# Interface replacements in an antibody Fv against a GIY-YIG domain protein

The target was a GIY-YIG domain-containing protein from Alphaproteobacteria. The site addressed by the Fv consisted largely of loops, with adjoining strand and helix residues, and was rich in leucine and proline.

Target sequence: MAHDNSRTYFVYILASKPRGTLYVGVTNSILTRIEQHRAGIGSAFTKRYGVHTLVWLELHSAITLAIQREKTIKHYTRDWKINLIERENPHWLDLYPTLPGAAPTPPDPTR

Starting Fv: VH: QVQLQESGPGLVKPSETLSLTCTVSGFLDPKYFYHWVRQAPGKGLEWLGVITVSGLTNYNTPFTSRLTISVDTSKNQFSLKLSSVTAADTAVYYCARSNPITIRHWGQGTLVTVSS VL: EIVLTQSPDFQSVTPKEKVTITCRASQSIKGFLHWYQQKPDQSPKLLIKHAKFLESGIPSRFSGSGSGTDFTLTINSLEAEDAATYYCQQAIFLPFTFGQGTKLEIK

Predicted structure:
Amino acid sequence: MAHDNSRTYFVYILASKPRGTLYVGVTNSILTRIEQHRAGIGSAFTKRYGVHTLVWLELHSAITLAIQREKTIKHYTRDWKINLIERENPHWLDLYPTLPGAAPTPPDPTR
Amino acid sequence: QVQLQESGPGLVKPSETLSLTCTVSGFLDPKYFYHWVRQAPGKGLEWLGVITVSGLTNYNTPFTSRLTISVDTSKNQFSLKLSSVTAADTAVYYCARSNPITIRHWGQGTLVTVSS
Amino acid sequence: EIVLTQSPDFQSVTPKEKVTITCRASQSIKGFLHWYQQKPDQSPKLLIKHAKFLESGIPSRFSGSGSGTDFTLTINSLEAEDAATYYCQQAIFLPFTFGQGTKLEIK
Repeated sequence: MAHDNSRTYFVYILASKPRGTLYVGVTNSILTRIEQHRAGIGSAFTKRYGVHTLVWLELHSAITLAIQREKTIKHYTRDWKINLIERENPHWLDLYPTLPGAAPTPPDPTR
Repeated sequence: QVQLQESGPGLVKPSETLSLTCTVSGFLDPKYFYHWVRQAPGKGLEWLGVITVSGLTNYNTPFTSRLTISVDTSKNQFSLKLSSVTAADTAVYYCARSNPITIRHWGQGTLVTVSS
Repeated sequence: EIVLTQSPDFQSVTPKEKVTITCRASQSIKGFLHWYQQKPDQSPKLLIKHAKFLESGIPSRFSGSGSGTDFTLTINSLEAEDAATYYCQQAIFLPFTFGQGTKLEIK
């Protein structure tokens, strides 16, 4: 029995480095989406600016709530996005290697 | 504040399967991750694995062939099965809940003894 | 796998004294280390997250420091209730690993 469950939606923030360039997204396939970004095939923006580190994540059971949350966060000022991240992730940890189902990744050499 | 409660047999025979369930107060909140951690008598903590409400898992390397973690959202439970147990699997087993970064909520723990 | 080595394994301490516990990681974990307290017959309790940030409800006599591979938990004025085993845990990637523990006892 497959564990493919499209009922979980993820609002996420990527960063190029601590307090660097930020990208806000929403997906129903977080592992696949982050792997695409890390492989340089996720979006032109994230490839162009090296925005690949998953630094914030929020899970939702309802698509409408996830989309609304993504839109709200996109409209935060840069300082508000940074504060949101640092509330629980003050050292800008790459969260991808801690996600269930993800392969372990060495620590990000950028701080 | 969430409460987690482990349940299951306290005695398991060698070579059999250890089976535990964690019941979560309220509901299995999909915003969080659910863990199993064990502690052999007089020893330190050993992380076993994690599951999401949607069923994604990661198991600690020594356990990948023997460990299954599963979720039952209708019962607000997640479970552990560890096959082919030996005396080395005697431990207090904890269930726990985390956000993506930290484990903040732990069950009280349940001792499982592997003995003939 | 990241190995965390704590020091000391055991320490007998006098109330009101300053206590220092160290945790060394086998490779850099930046600031991604948590400290837990475990009293006898109890589950672990989060004390400090991200090396230096005190969890809500934890007394200010507890503090943490360090980055990279070397980390320290400090209890500035030991209380009798602080007799427990203390564990560090790395949170940089799965599998999560814990230090072997440091047991504090009251003299």

All structures and binding effects described here came from computation rather than experiment. Binder residues carry the prefix H: (heavy) or L: (light), and unprefixed residues belong to the target. Numbering is sequential along each chain and follows no antibody scheme.

In the starting complex, H:Phe33, H:Val50, H:Thr52 and H:Leu56 surrounded target Pro100, while CDR-H3 made polar contacts with Glu88. The light chain covered Pro90, His91, Leu93, Pro97 and Thr98. Each design was compared with the baseline, the best design up to that point, and replacements were carried forward only where stated.

## H:P100V/L:L94N

Paired replacements in CDR-H3 and CDR-L3 were predicted to be tolerated. H:Val100 rested against Leu57 and Leu95, where proline had made little contact. L:Asn94, however, lost the leucine's packing on Thr98 and its backbone hydrogen bond with Pro97, and the bond between H:Thr57 and Gly101 disappeared. Gains and losses may have cancelled.

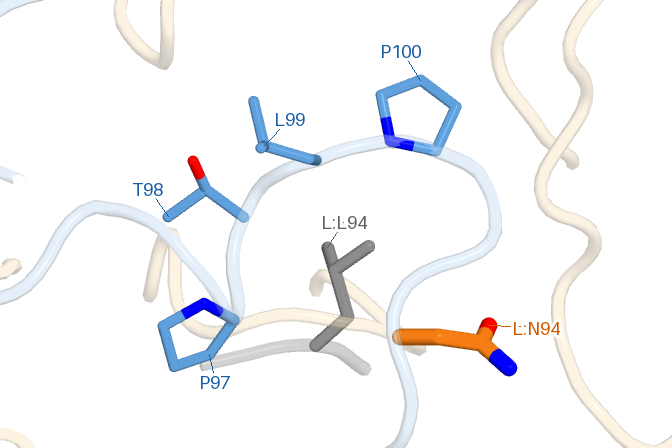
L:L94N beside target Pro97, Thr98, Leu99 and Pro100, with the old side chain gray, the new one orange and target residues blue. Here and below, any dashes link polar atoms that lie close in one sampled model; a bond that most other predictions lack is treated as absent in the text.

## L:S28W

Tryptophan at this CDR-L1 position left predicted binding essentially unchanged. The serine had no persistent partner, whereas the indole reached Pro109, and L:Lys52 also met His91. Extra contact at the periphery apparently added little.

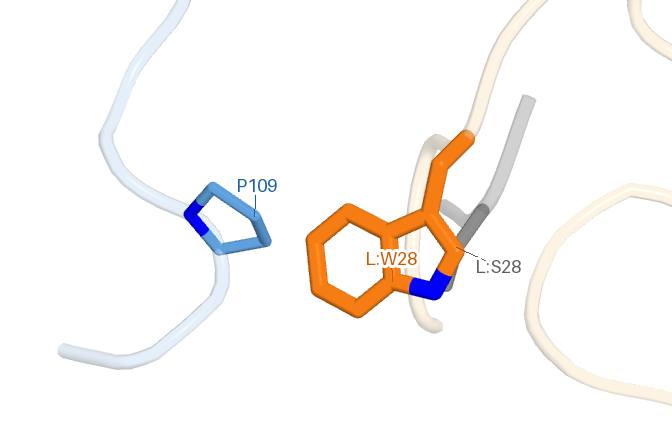
L:S28W with target Pro109.

## H:P100Y/L:F32D

With tyrosine in CDR-H3 and aspartate in CDR-L1, the Fv was about as likely to bind as the baseline, by the model. H:Tyr100 lay against Leu57 and Leu95, as valine had. L:Asp32 kept the phenylalanine's contact with Leu93 but not with His91. The individual effects could not be separated.

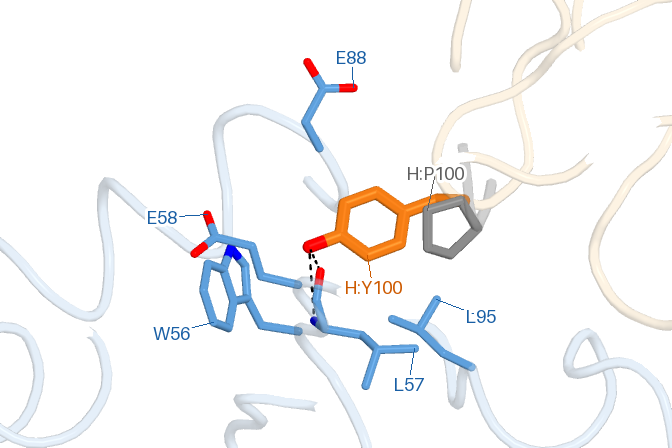
H:P100Y with target Trp56, Leu57, Glu58, Glu88 and Leu95.

## H:T52I/L:K52S

These replacements in CDR-H2 and CDR-L2 were predicted to be advantageous, and both entered the baseline. H:Thr52 had leaned on target Pro100, while the larger, nonpolar isoleucine engaged Thr8 and Leu59. L:Lys52 had only grazed His91, and serine there found no lasting partner. Hydrophobic packing by the isoleucine was the likelier cause, although neither replacement was tested alone.

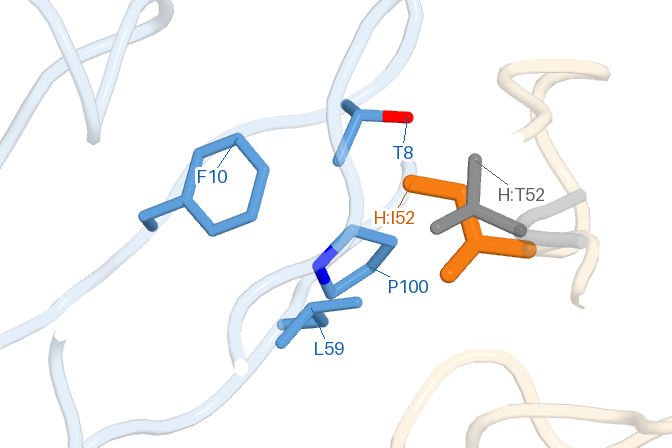
H:T52I with target Thr8, Phe10, Leu59 and Pro100.

## L:H50D

Aspartate in place of this CDR-L2 histidine was neutral in the model. It contacted Pro90 and His91 and formed a backbone hydrogen bond to the latter, while L:Phe93 lost Pro107. The histidine lacked stable contacts in this baseline but had made similar ones in the starting complex, so they were not specific to aspartate.

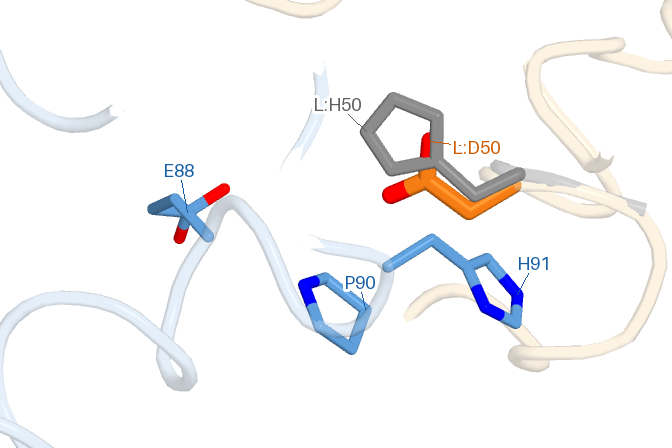
L:H50D with target Glu88, Pro90 and His91, the old binder superimposed on the new pose.

## H:S54G

Glycine at this CDR-H2 position made the Fv more likely to bind, by the model, and was carried forward. The serine had touched Arg7 and hydrogen-bonded to Thr8, whereas glycine bonded to Thr8 through its backbone. Elsewhere, L:Phe93 parted from Pro107. Lacking a side chain, glycine may have let the loop settle more comfortably against the target.

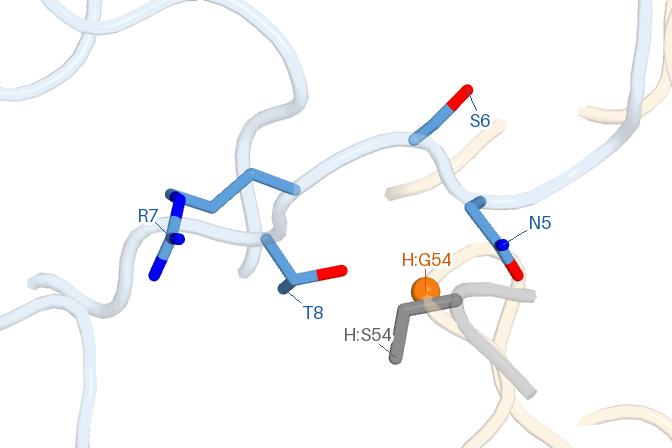
H:S54G with target Asn5, Ser6, Arg7 and Thr8.

## H:G54Q/H:P100N

Introducing amide side chains into CDR-H2 and CDR-H3 was predicted to be severely damaging. H:Gln54 exchanged the backbone bond to Thr8 for a hydrogen bond to Asn5 and packing on Thr8 and Phe10. H:Asn100 bonded to Thr98, which proline had only brushed. H:Ile101 shifted from Leu95 to Leu93 and Thr98, H:Ile52 lost Thr8, and H:Asn99 lost its bond to Glu88. Bulk in CDR-H2, polarity beside the target's leucines, or both could have outweighed the new hydrogen bonds.

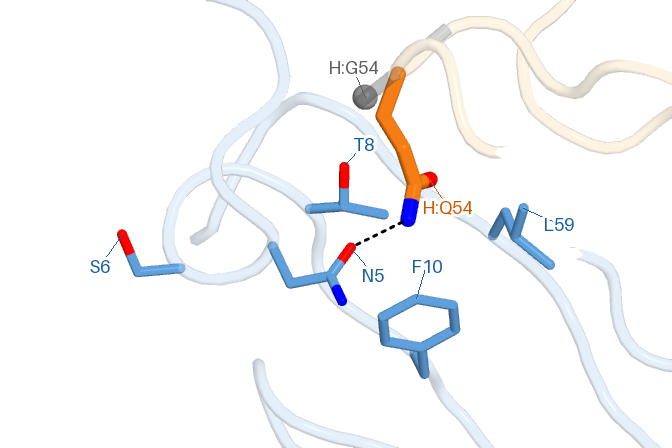
H:G54Q with target Asn5, Ser6, Thr8, Phe10 and Leu59.

## H:T57S

Removing the methyl group of this CDR-H2 threonine was predicted to be tolerated. The backbone hydrogen bond with Gly101 gave way to glancing contact with target Pro100 and Gly101, suggesting that the bond was dispensable.

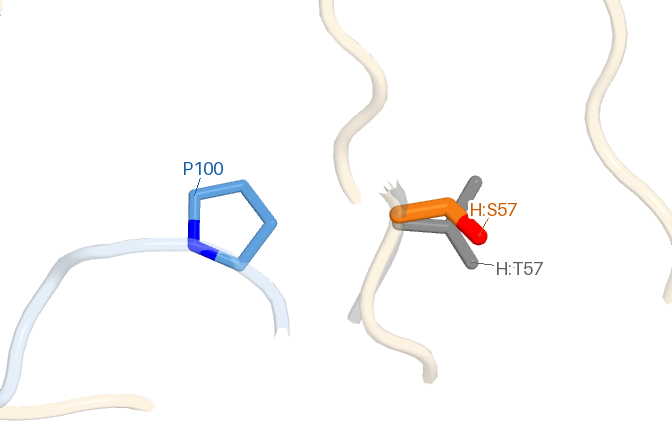
H:T57S with target Pro100.

## L:F32G

By the model, glycine at this CDR-L1 position made binding far more likely, and the design became the baseline. The phenyl ring had lain on His91 and Leu93, whereas glycine scarcely reached Leu93. H:Ile101 gained Thr98, but Glu88 lost its hydrogen bond with H:Asn99 and its salt bridge with H:Arg104, and L:His50 no longer packed against His91.

These contacts did not explain the gain. Relief of crowding was one possibility. The earlier aspartate had brought no net benefit, but it retained a charged side chain and was accompanied by another replacement.

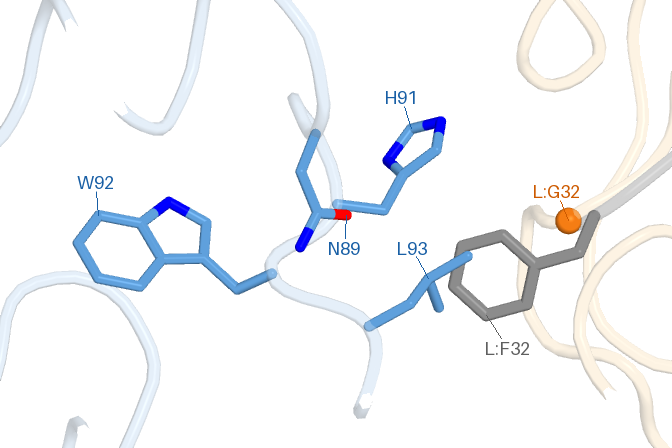
L:F32G with target Asn89, His91, Trp92 and Leu93.

## H:I52N

Asparagine at this CDR-H2 position was predicted to be damaging. Isoleucine had packed against Thr8, Phe10 and Leu59, while asparagine merely skimmed Leu59 and target Pro100. H:Gly54 lost its bond to Thr8 and H:Pro30 left Ser61. Hydrogen bonds from H:Asn58 to Gly101 and H:Asn99 to Glu88 did not compensate. As the two side chains are similar in size, the result implied a preference for nonpolar character, consistent with the earlier H:T52I/L:K52S design.

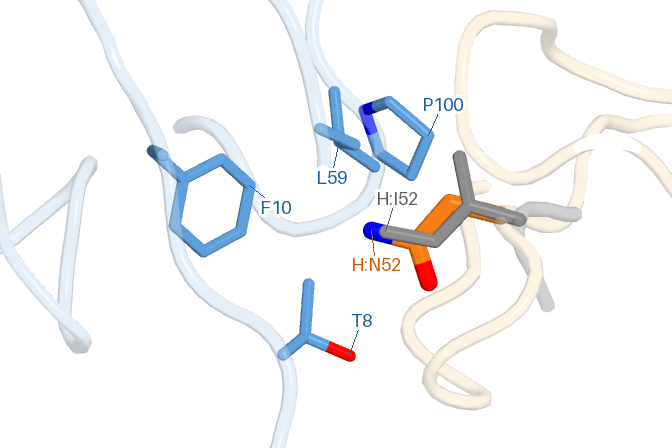
H:I52N with target Thr8, Phe10, Leu59 and Pro100.

## L:I92L/L:F93R

Adjacent replacements in CDR-L3 made no appreciable difference to predicted binding. L:Leu92, like isoleucine, sat loosely near Leu93, Asp94, Pro97 and Thr98. L:Arg93 preserved the phenylalanine's contact with Pro97, perhaps through the aliphatic part of its side chain.

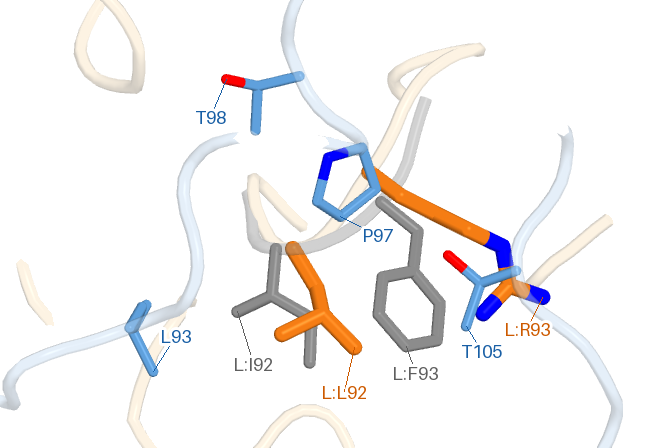
L:I92L/L:F93R with target Leu93, Pro97, Thr98 and Thr105.

## H:T102V

Valine for threonine in CDR-H3 was predicted to be tolerated. Neither of these similarly shaped residues engaged the target consistently, and neighbouring H:Ile101 lost Thr98 without evident cost.

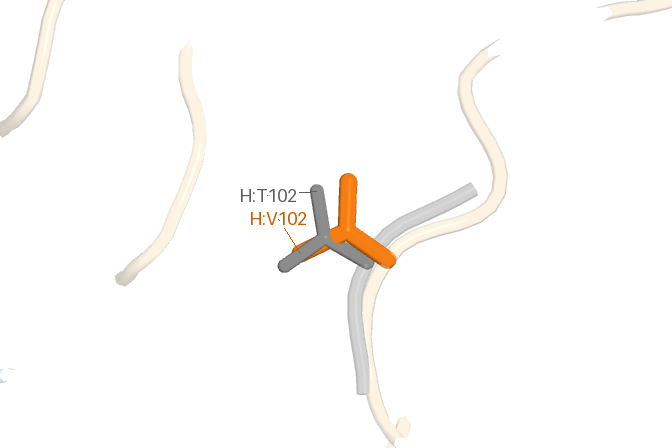
H:T102V, with no target residue near enough to be drawn.

## L:I92L

Alone, this CDR-L3 replacement left the Fv neither more nor less likely to bind, by the model. Leucine packed against Leu93 and Pro107 where isoleucine had made only marginal contacts, but the closer fit apparently contributed little.

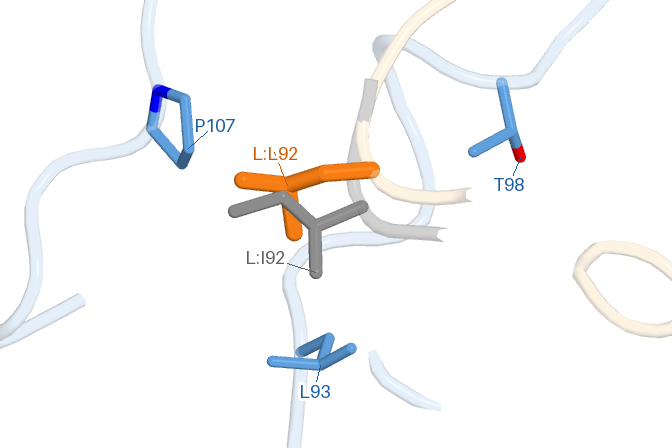
L:I92L with target Leu93, Thr98 and Pro107.

## H:P30V

Exchanging this CDR-H1 proline for valine was predicted to be neutral. Valine retained Ser61 and added His60, while Thr8 lost both its packing with H:Ile52 and its bond with H:Gly54. One loop may have gained at the other's expense.

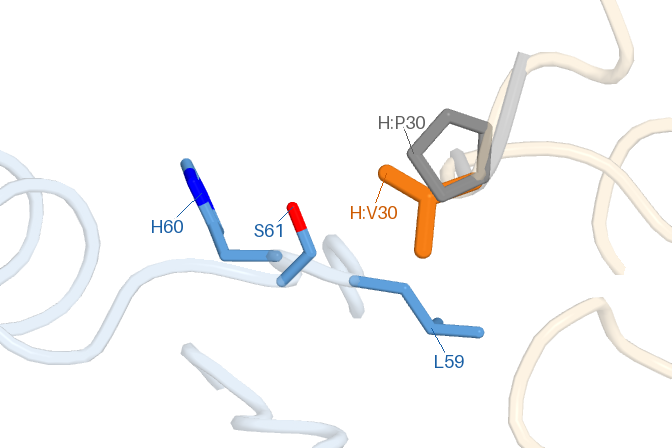
H:P30V with target Leu59, His60 and Ser61.

## L:F93R

The CDR-L3 arginine was predicted to be tolerated on its own. It lay against Pro97 as phenylalanine had, and H:Asn99 regained its bond to Glu88. An aromatic ring thus seemed unnecessary here.

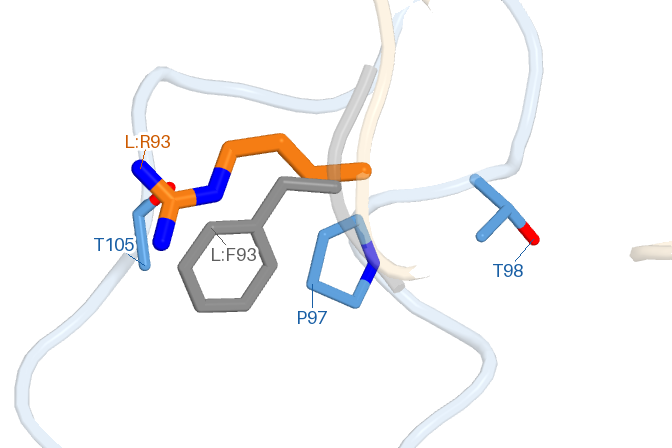
L:F93R with target Pro97, Thr98 and Thr105.

## H:P30V/L:F53Y

Combining the CDR-H1 valine with tyrosine in CDR-L2 gave predicted binding comparable to the baseline. H:Val30 again spanned His60 and Ser61, and H:Ile52 again lost Thr8. L:Tyr53 kept the ring contact with Pro90, with no apparent benefit from its hydroxyl.

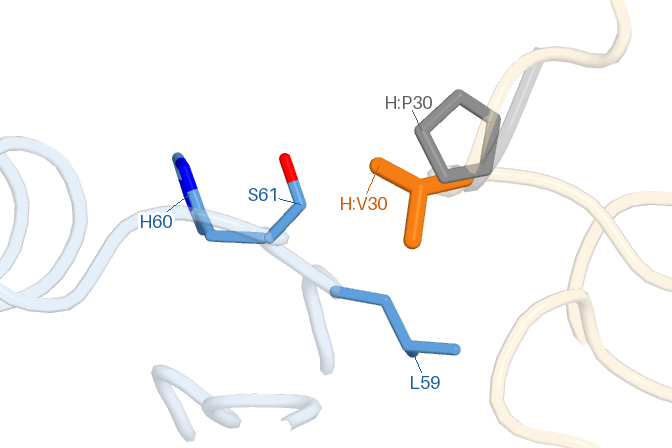
H:P30V in the paired design, with target Leu59, His60 and Ser61.

## H:T52I/H:S54G/L:F32G/L:K52S and the preferences of the site

The best design overall carried these four replacements and was, by the model, far more likely to bind than the starting Fv. Its interface was predicted with confidence.

Final Fv: VH: QVQLQESGPGLVKPSETLSLTCTVSGFLDPKYFYHWVRQAPGKGLEWLGVIIVGGLTNYNTPFTSRLTISVDTSKNQFSLKLSSVTAADTAVYYCARSNPITIRHWGQGTLVTVSS VL: EIVLTQSPDFQSVTPKEKVTITCRASQSIKGGLHWYQQKPDQSPKLLIKHASFLESGIPSRFSGSGSGTDFTLTINSLEAEDAATYYCQQAIFLPFTFGQGTKLEIK

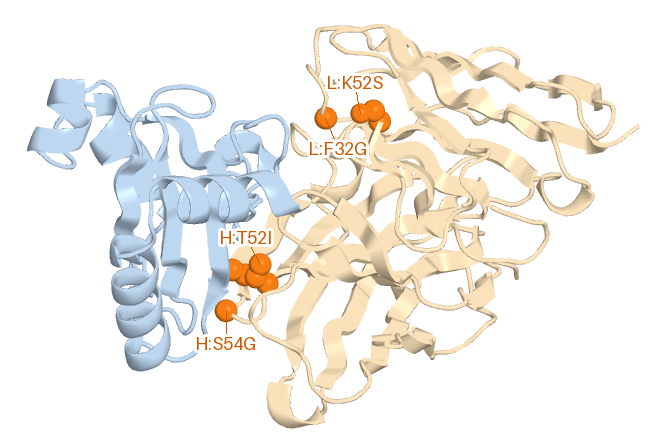
The final complex, with the target pale blue, the binder pale orange and side chains that differ from the start shown as orange spheres.

The modelled interface rested mainly on nonpolar packing. H:Phe33, H:Val50, H:Leu56 and H:Asn58 enclosed target Pro100, and H:Pro100 and H:Ile101 covered Leu95. L:His50 and L:Phe53 met Pro90, while L:Phe93, L:Leu94 and L:Phe96 lay along Pro97 and Thr98. Hydrogen bonds involving the backbone linked the Fv to Thr8, Glu88, His91, Pro97 and Gly101.

The predictions favored a branched hydrophobic side chain at H:52, facing Phe10 and Leu59, and glycine at both H:54, beside Thr8, and L:32, beside Leu93. They disfavored asparagine at H:52 and the combination of glutamine at H:54 with asparagine at H:100. Positions H:30, H:57, H:102, L:28, L:50, L:53, L:92 and L:93 accepted the replacements tried without benefit, and the salt bridge to Glu88 appeared dispensable. Overall, the predictions favored well-placed hydrophobic residues and minimal bulk at selected loop positions over simply adding contacts.